Side-chain substitutions in a minibinder against a transposase domain protein

The target was the transposase IS111A/IS1328/IS1533 N-terminal domain-containing protein from a Bacteriovoracaceae bacterium.

Target sequence: MKYFIGLDAHSSTSTFAVLNEIGECVLRKTVDTSEKNLWHVLESINGERILTLEESTISQWLYLILREKVDRLLVCNPTFCCKKTWCKNRFQRCNSSRK

Starting sequence of the 71-residue minibinder: PNYISVKRMVRAMQQKGLSDEMIAQFAFHMLIMNPEDEGEDLFEEDDVRDFLRNNLGLSDSMVDRIISLAQ

Structure prediction before any mutation:
């Protein structure tokens, strides 16, 4: 069984969202950021683990500790955004553009 | 406004043969980067279209087909 796992990791806390292969969200969980806590969540997922995380100041550490706990690991560019709610504070909807 | 579920999108993308990498990027973007989604993980059609076109680089024809299957 494939699981699509998203990880939004920060230095203090990390949030997982897990979809099964038919697109149902089977887990949303926030844990204190530590190797032990991140491993515990991943090990609870019984199947092929396709993990996506955002490139950040801690992404190299995340890669090192998590690479062997997942079947695939994808690192996304953090400037990736949409036009609506998430993106408006980062780039496209700001009235005061920086030049 | 038309809403589309993450579940139906994943199924539509699979039916159109999109890679697991593309599906994973969609799931991450929609579920993790937009935490305001409550309950059934519904998204506005326009936001989904923008992602498919701008972030996955799909043609307008393919975007239309995927959206149609997800509805």
């Amino acid at each position: 069984m494939k699981y699509f796992i998203g990880l939004d990791a920060h230095s203090s806390t990390s949030t997982f969202a897990v979809l099964n292969e038919i697109g149902e969200c089977v887990l949303r969980k926030t844990v204190d950021t530590s190797e032990k806590n991140l491993w515990h969540v991943l090990e609870s997922i019984n199947g092929e683990r396709i993990l996506t995380l955002e490139e950040s100041t801690i992404s190299q550490w995340l890669y090192l500790i998590l690479r062997e706990k997942v079947d695939r690991l994808l690192v996304c560019n953090p400037t990736f955004c949409c036009k609506k709610t998430w993106c408006k504070n980062r780039f496209q909807r700001c009235n005061s553009s920086r030049k | 406004p038309n809403y589309i579920s993450v579940k139906r999108m994943v199924r539509a993308m699979q039916q159109k043969g999109l890679s697991d990498e593309m599906i994973a990027q969609f799931a991450f973007h929609m579920l993790i980067m937009n935490p305001e989604d409550e309950g059934e993980d519904l998204f506005e059609e326009d936001d989904v279209r923008d992602f498919l076109r701008n972030n996955l680089g799909l043609s307008d024809s393919m975007v239309d087909r995927i959206i149609s299957l997800a509805q």

All structures and effects described here were computed rather than measured, with each design judged by how a structure prediction model scored its interface.

The substitution P35E, in a binder loop, left the ranking essentially unchanged. Pro35 had no stable contact with the target, and the glutamate only grazed the target's Arg90 without forming a salt bridge. The starting design remained the baseline.

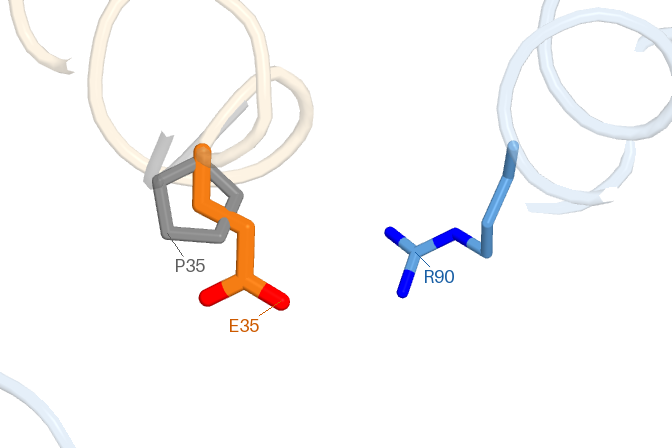
P35E near target Arg90, with the old side chain in gray, the new one in orange and the target in blue. The close-ups each come from a single predicted structure, whose polar contacts are dashed; the text follows the consensus of the predictions, so the two can differ.

Q14I in helix 1 and D20V in helix 2 together ranked lower. Gln14 had hydrogen-bonded to the backbone of target Glu21, which an isoleucine side chain cannot do. Asp20 had formed salt bridges with target Lys2 and Arg72 and rested against Phe4 and Ile50, whereas valine kept only Ile50. Either polar loss could have contributed, and the binder also shifted.

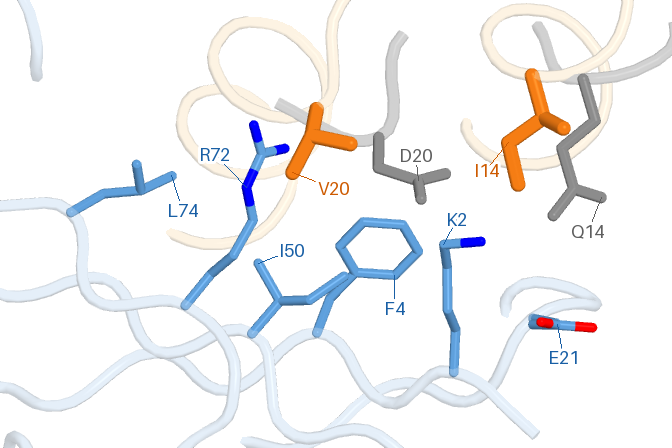
D20V and Q14I with target Lys2, Phe4, Glu21, Ile50, Arg72 and Leu74.

The helix 3 pair D50Q and F51W was superior by the score and entered the baseline. Neither residue at position 50 engaged the target, and tryptophan lost the faint contact of Phe51 with target Phe80, so the contacts did not explain the gain.

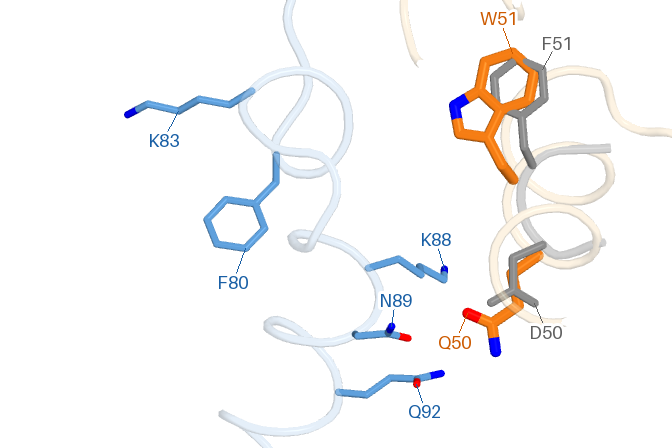
F51W and D50Q with target Phe80, Lys83, Lys88, Asn89 and Gln92.

A design carrying A27I and D41G ranked worse. On helix 2, isoleucine pressed more fully against target Phe4 and Leu19 than alanine had, while glycine removed the loop's salt bridge from Asp41 to target Arg28. The lost charge pair may have outweighed the added packing, or the bulkier side chain may have caused the accompanying change in pose.

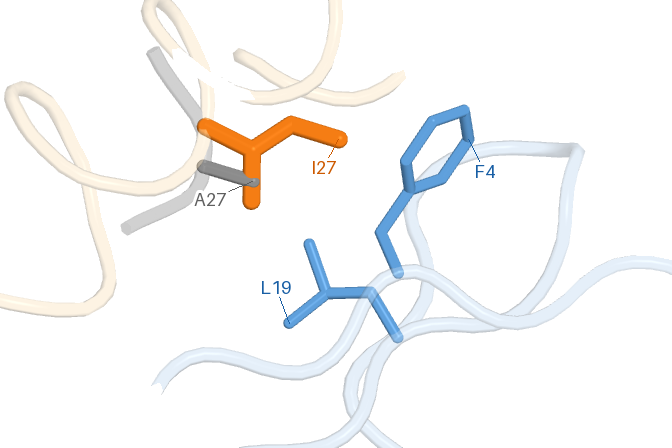
A27I beside target Phe4 and Leu19.

V6I with F28Y ranked level with the baseline and was not retained. In helix 1, Ile6 lay against target Leu19 just as valine had. In helix 2, Tyr28 stayed on target Gly6, Thr52 and Glu54, exchanged Leu53 for Cys76, and added a hydrogen bond to Glu54, without evident benefit.

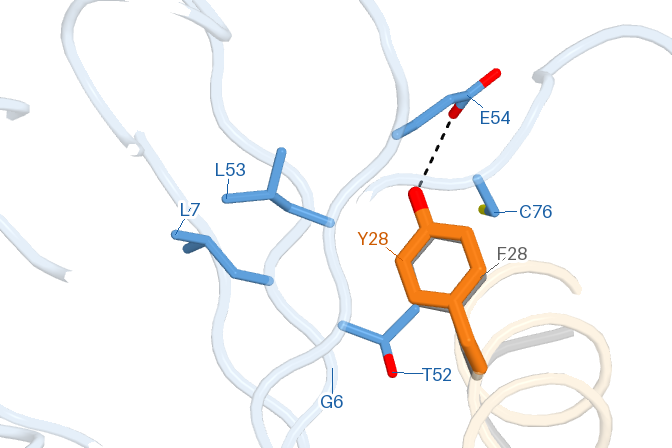
F28Y among target Gly6, Thr52, Leu53, Glu54 and Cys76.

F28H, combined with the reversion Q50D, ranked higher, and both were carried forward. Histidine preserved the phenylalanine's contacts, reached target Cys76 and hydrogen-bonded to Thr52; in the adjusted pose, binder Asn34 also met target Trp86. A compact polar ring plausibly suited this partly polar strand surface. Position 50 still had no stable partner, although the two substitutions were not tested separately.

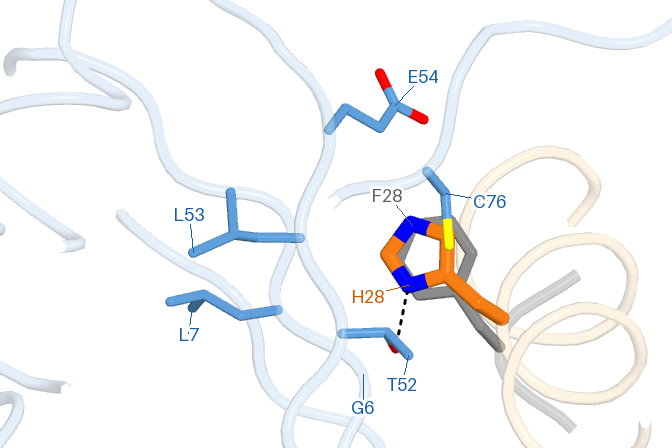
F28H among target Gly6, Thr52, Leu53, Glu54 and Cys76.

Together, I32M and E36W were expected to hurt. Methionine in helix 2 covered the same target residues as isoleucine, namely Gly6, Asp8 and Ala17, and tryptophan brushed target Arg28 from a previously unengaged loop position. The binder moved, but no lost contact accounted for the decline.

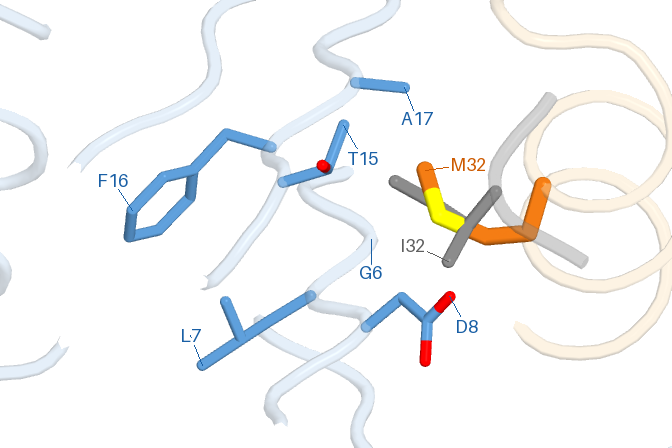
I32M with target Gly6, Asp8, Thr15 and Ala17.

The single substitution L31Y, in helix 2, was inferior by the score. Tyrosine kept the leucine's contacts with target Ala17 and Leu19 and added Cys25 and Arg28, including a backbone hydrogen bond with the latter. However, the pose changed, separating binder Asp41 from target Arg28 and binder Asn34 from target Trp86. The larger ring apparently gained its contacts at the expense of others.

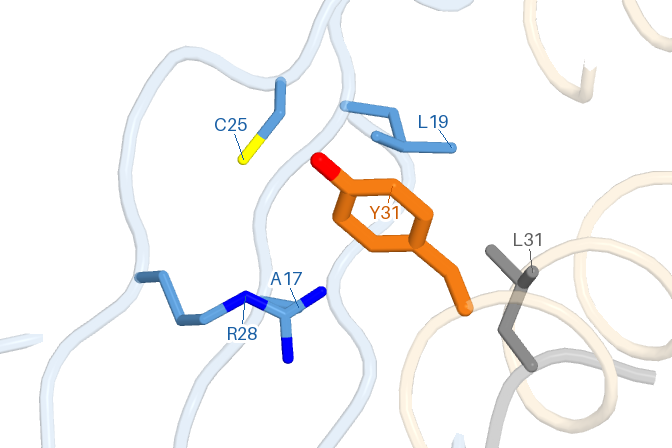
L31Y with target Ala17, Leu19, Cys25 and Arg28.

R11Y with D20M also ranked lower. Position 11, in helix 1, had no stable partner in either form. Methionine retained target Ile50 but gave up the salt bridge from Asp20 to target Lys2. Although it also removed a negative charge near target Glu48, the result again suggested that aspartate suited this site better than a hydrophobic residue.

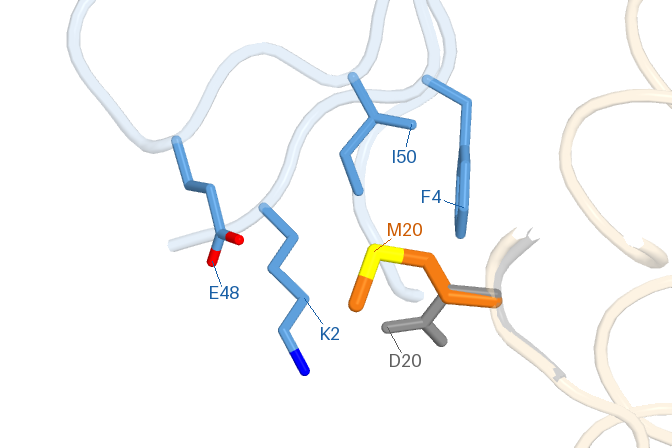
D20M with target Lys2, Phe4, Glu48 and Ile50, the old binder overlaid on the new pose.

Introducing I23V and N54Q made no appreciable difference, and the baseline stood. The shorter valine in helix 2 still reached target Phe4, as isoleucine had, while position 54 in helix 3 remained unengaged.

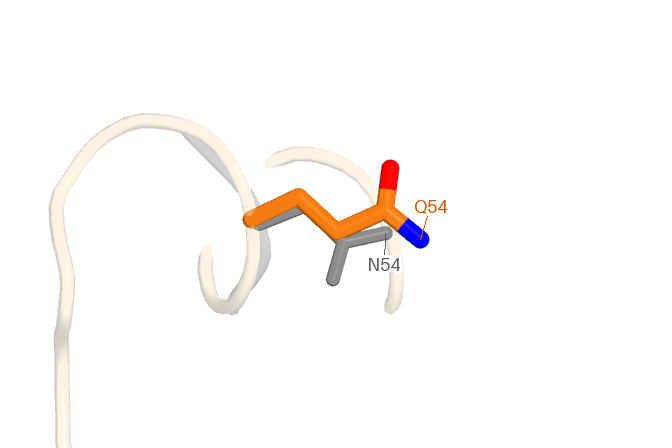
N54Q, with the old binder overlaid on the new pose and no target residue near enough to draw.

The combination of E36V and L56V ranked worse. Val36 in the loop made only glancing contact with target Arg28, and neither residue at position 56 in helix 3 engaged the target. These contacts offered no explanation, although valine's low helix propensity might have contributed to the altered pose.

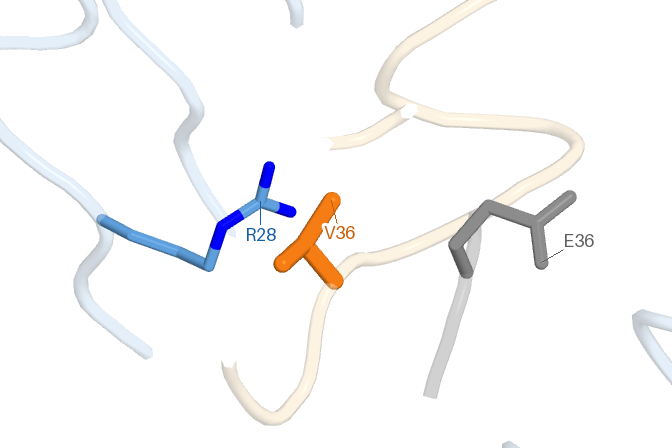
E36V near target Arg28, the old binder overlaid on the new pose.

D41A and E44D were jointly inferior by the score. Alanine abolished the loop's salt bridge to target Arg28, and shortening Glu44 in the binder's second strand ended a marginal contact with target Lys84. The result fitted a useful role for Asp41, although both of its replacements had come with a second substitution.

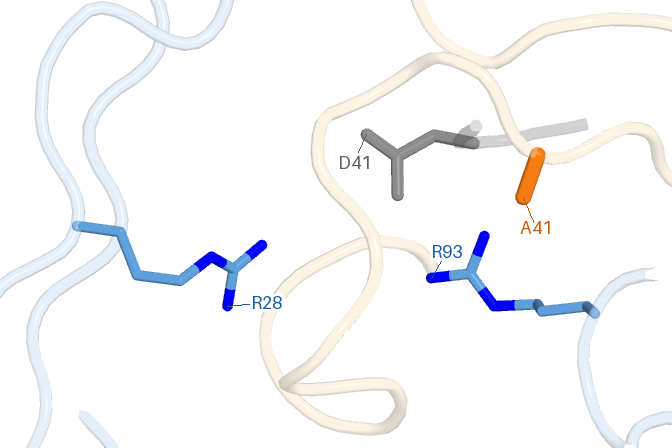
D41A with target Arg28 and Arg93.

F43V and E44S, both in that strand, ranked lower as a pair. Serine lost the light contact with target Lys84, position 43 had no stable partner before or after, and binder Asn34 parted from target Trp86 as the pose changed. An indirect effect through the binder's own fold was possible.

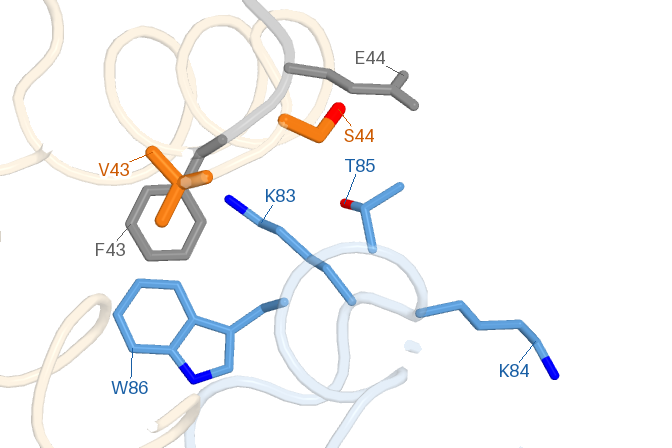
F43V and E44S with target Lys83, Lys84, Thr85 and Trp86.

F26L, alone in helix 2, ranked far higher and joined the baseline. Neither phenylalanine nor leucine made stable target contact, but the binder settled differently: its Val6 gained target Leu19, Lys7 gained Ile22, and Asp20 gained Phe4. Meanwhile, binder Glu21 no longer rested on target Leu74, and His28 lost both Leu53 and its hydrogen bond to Thr52, which was evidently dispensable. Leucine probably acted by changing how the binder's helices fitted together and faced the target.

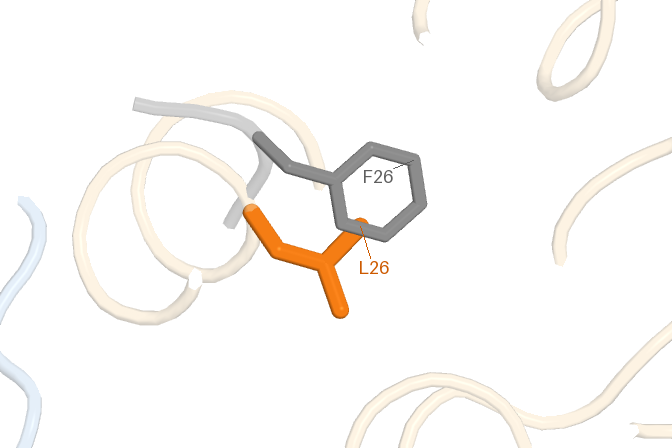
F26L, with no target residue near enough to draw.

K7S in helix 1 was neutral by the score and was not adopted. Lysine had lain along the target loop from Ile22 to Glu24 and formed a salt bridge with Glu24, whereas serine touched only Gly23. That charge pair therefore seemed to contribute little.

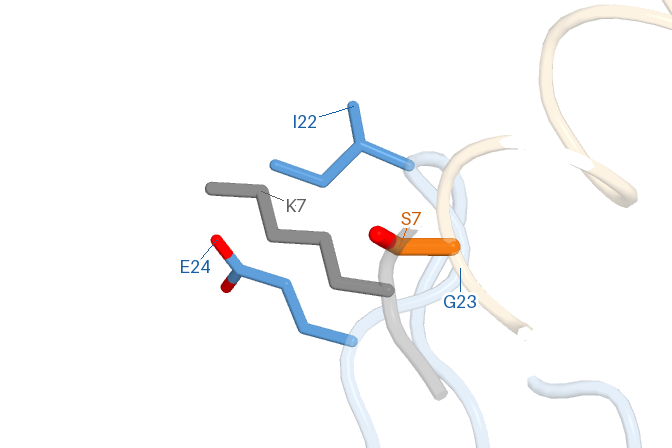
K7S beside target Ile22, Gly23 and Glu24.

D37N with N55M ranked far worse. In the binder loop, Asp37 had formed a salt bridge with target Arg28, and neutral asparagine made only a backbone hydrogen bond there. In helix 3, methionine lost the slight contacts of Asn55 with target Asn77, Pro78 and Thr79. The binder shifted, also breaking the backbone hydrogen bond between its Gln25 and target Thr52. Loss of the charge was a plausible cause, but was not isolated.

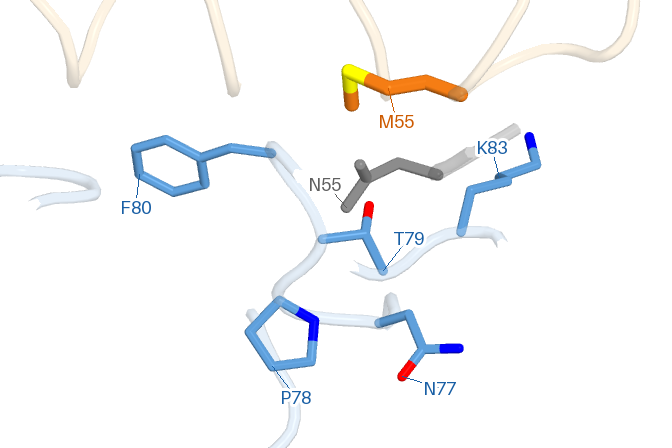
N55M with target Asn77, Pro78, Thr79, Phe80 and Lys83.

V10A and N54F together ranked about the same, leaving the baseline in place. Alanine in helix 1 loosened the contact with target Gly23, while the previously unengaged position 54 now rested on target Phe80, as did binder Asn55. The changes may have cancelled, or each may have mattered little.

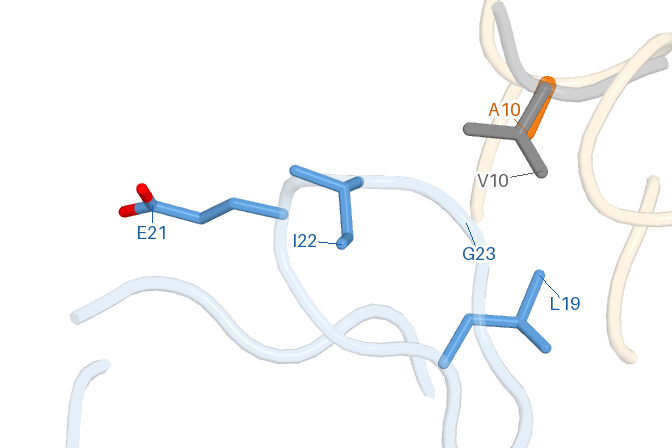
V10A with target Leu19, Glu21, Ile22 and Gly23.

The best design overall carried F26L, F28H and F51W. It ranked far higher than the starting design, and its interface was predicted with confidence.

Final sequence: PNYISVKRMVRAMQQKGLSDEMIAQLAHHMLIMNPEDEGEDLFEEDDVRDWLRNNLGLSDSMVDRIISLAQ

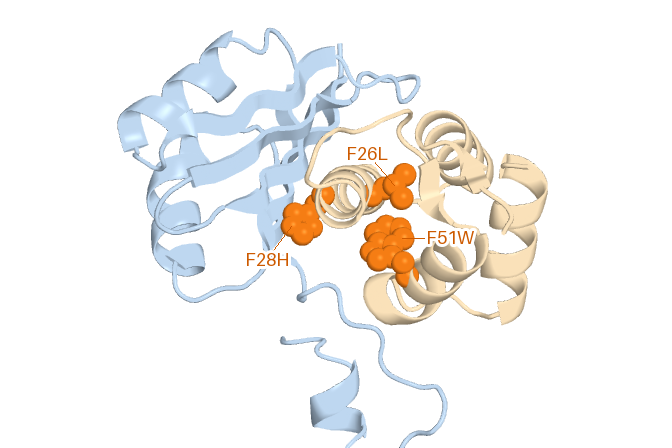
The final complex, with the target in pale blue, the binder in pale orange and the side chains changed from the start as orange spheres.

Taken together, the predictions favored a binder that laid helix 2 across the target's strands. Binder Ile23, Ala24, Ala27 and Met30 supplied small or medium hydrophobic side chains to target Phe4, Leu19 and Ile50, and Leu31 covered the area around Ala17, where tyrosine was expected to hurt. Histidine appeared to suit position 28, against target Thr52 and Glu54. The clearest single gain came from leucine in place of phenylalanine at position 26, outside the direct contacts. Helix 1 bordered the target's Glu21 to Glu24 loop, with Gln14 hydrogen-bonding to its backbone, and tolerated serine at position 7.

The predictions also favored acidic side chains at binder position 20, facing target Lys2, and at positions 37 and 41, facing target Arg28. Every design that neutralized one of these aspartates ranked lower. Although each such design carried a second substitution, the pattern argued against removing these charges, and against adding bulk for new contacts at the cost of the existing pose.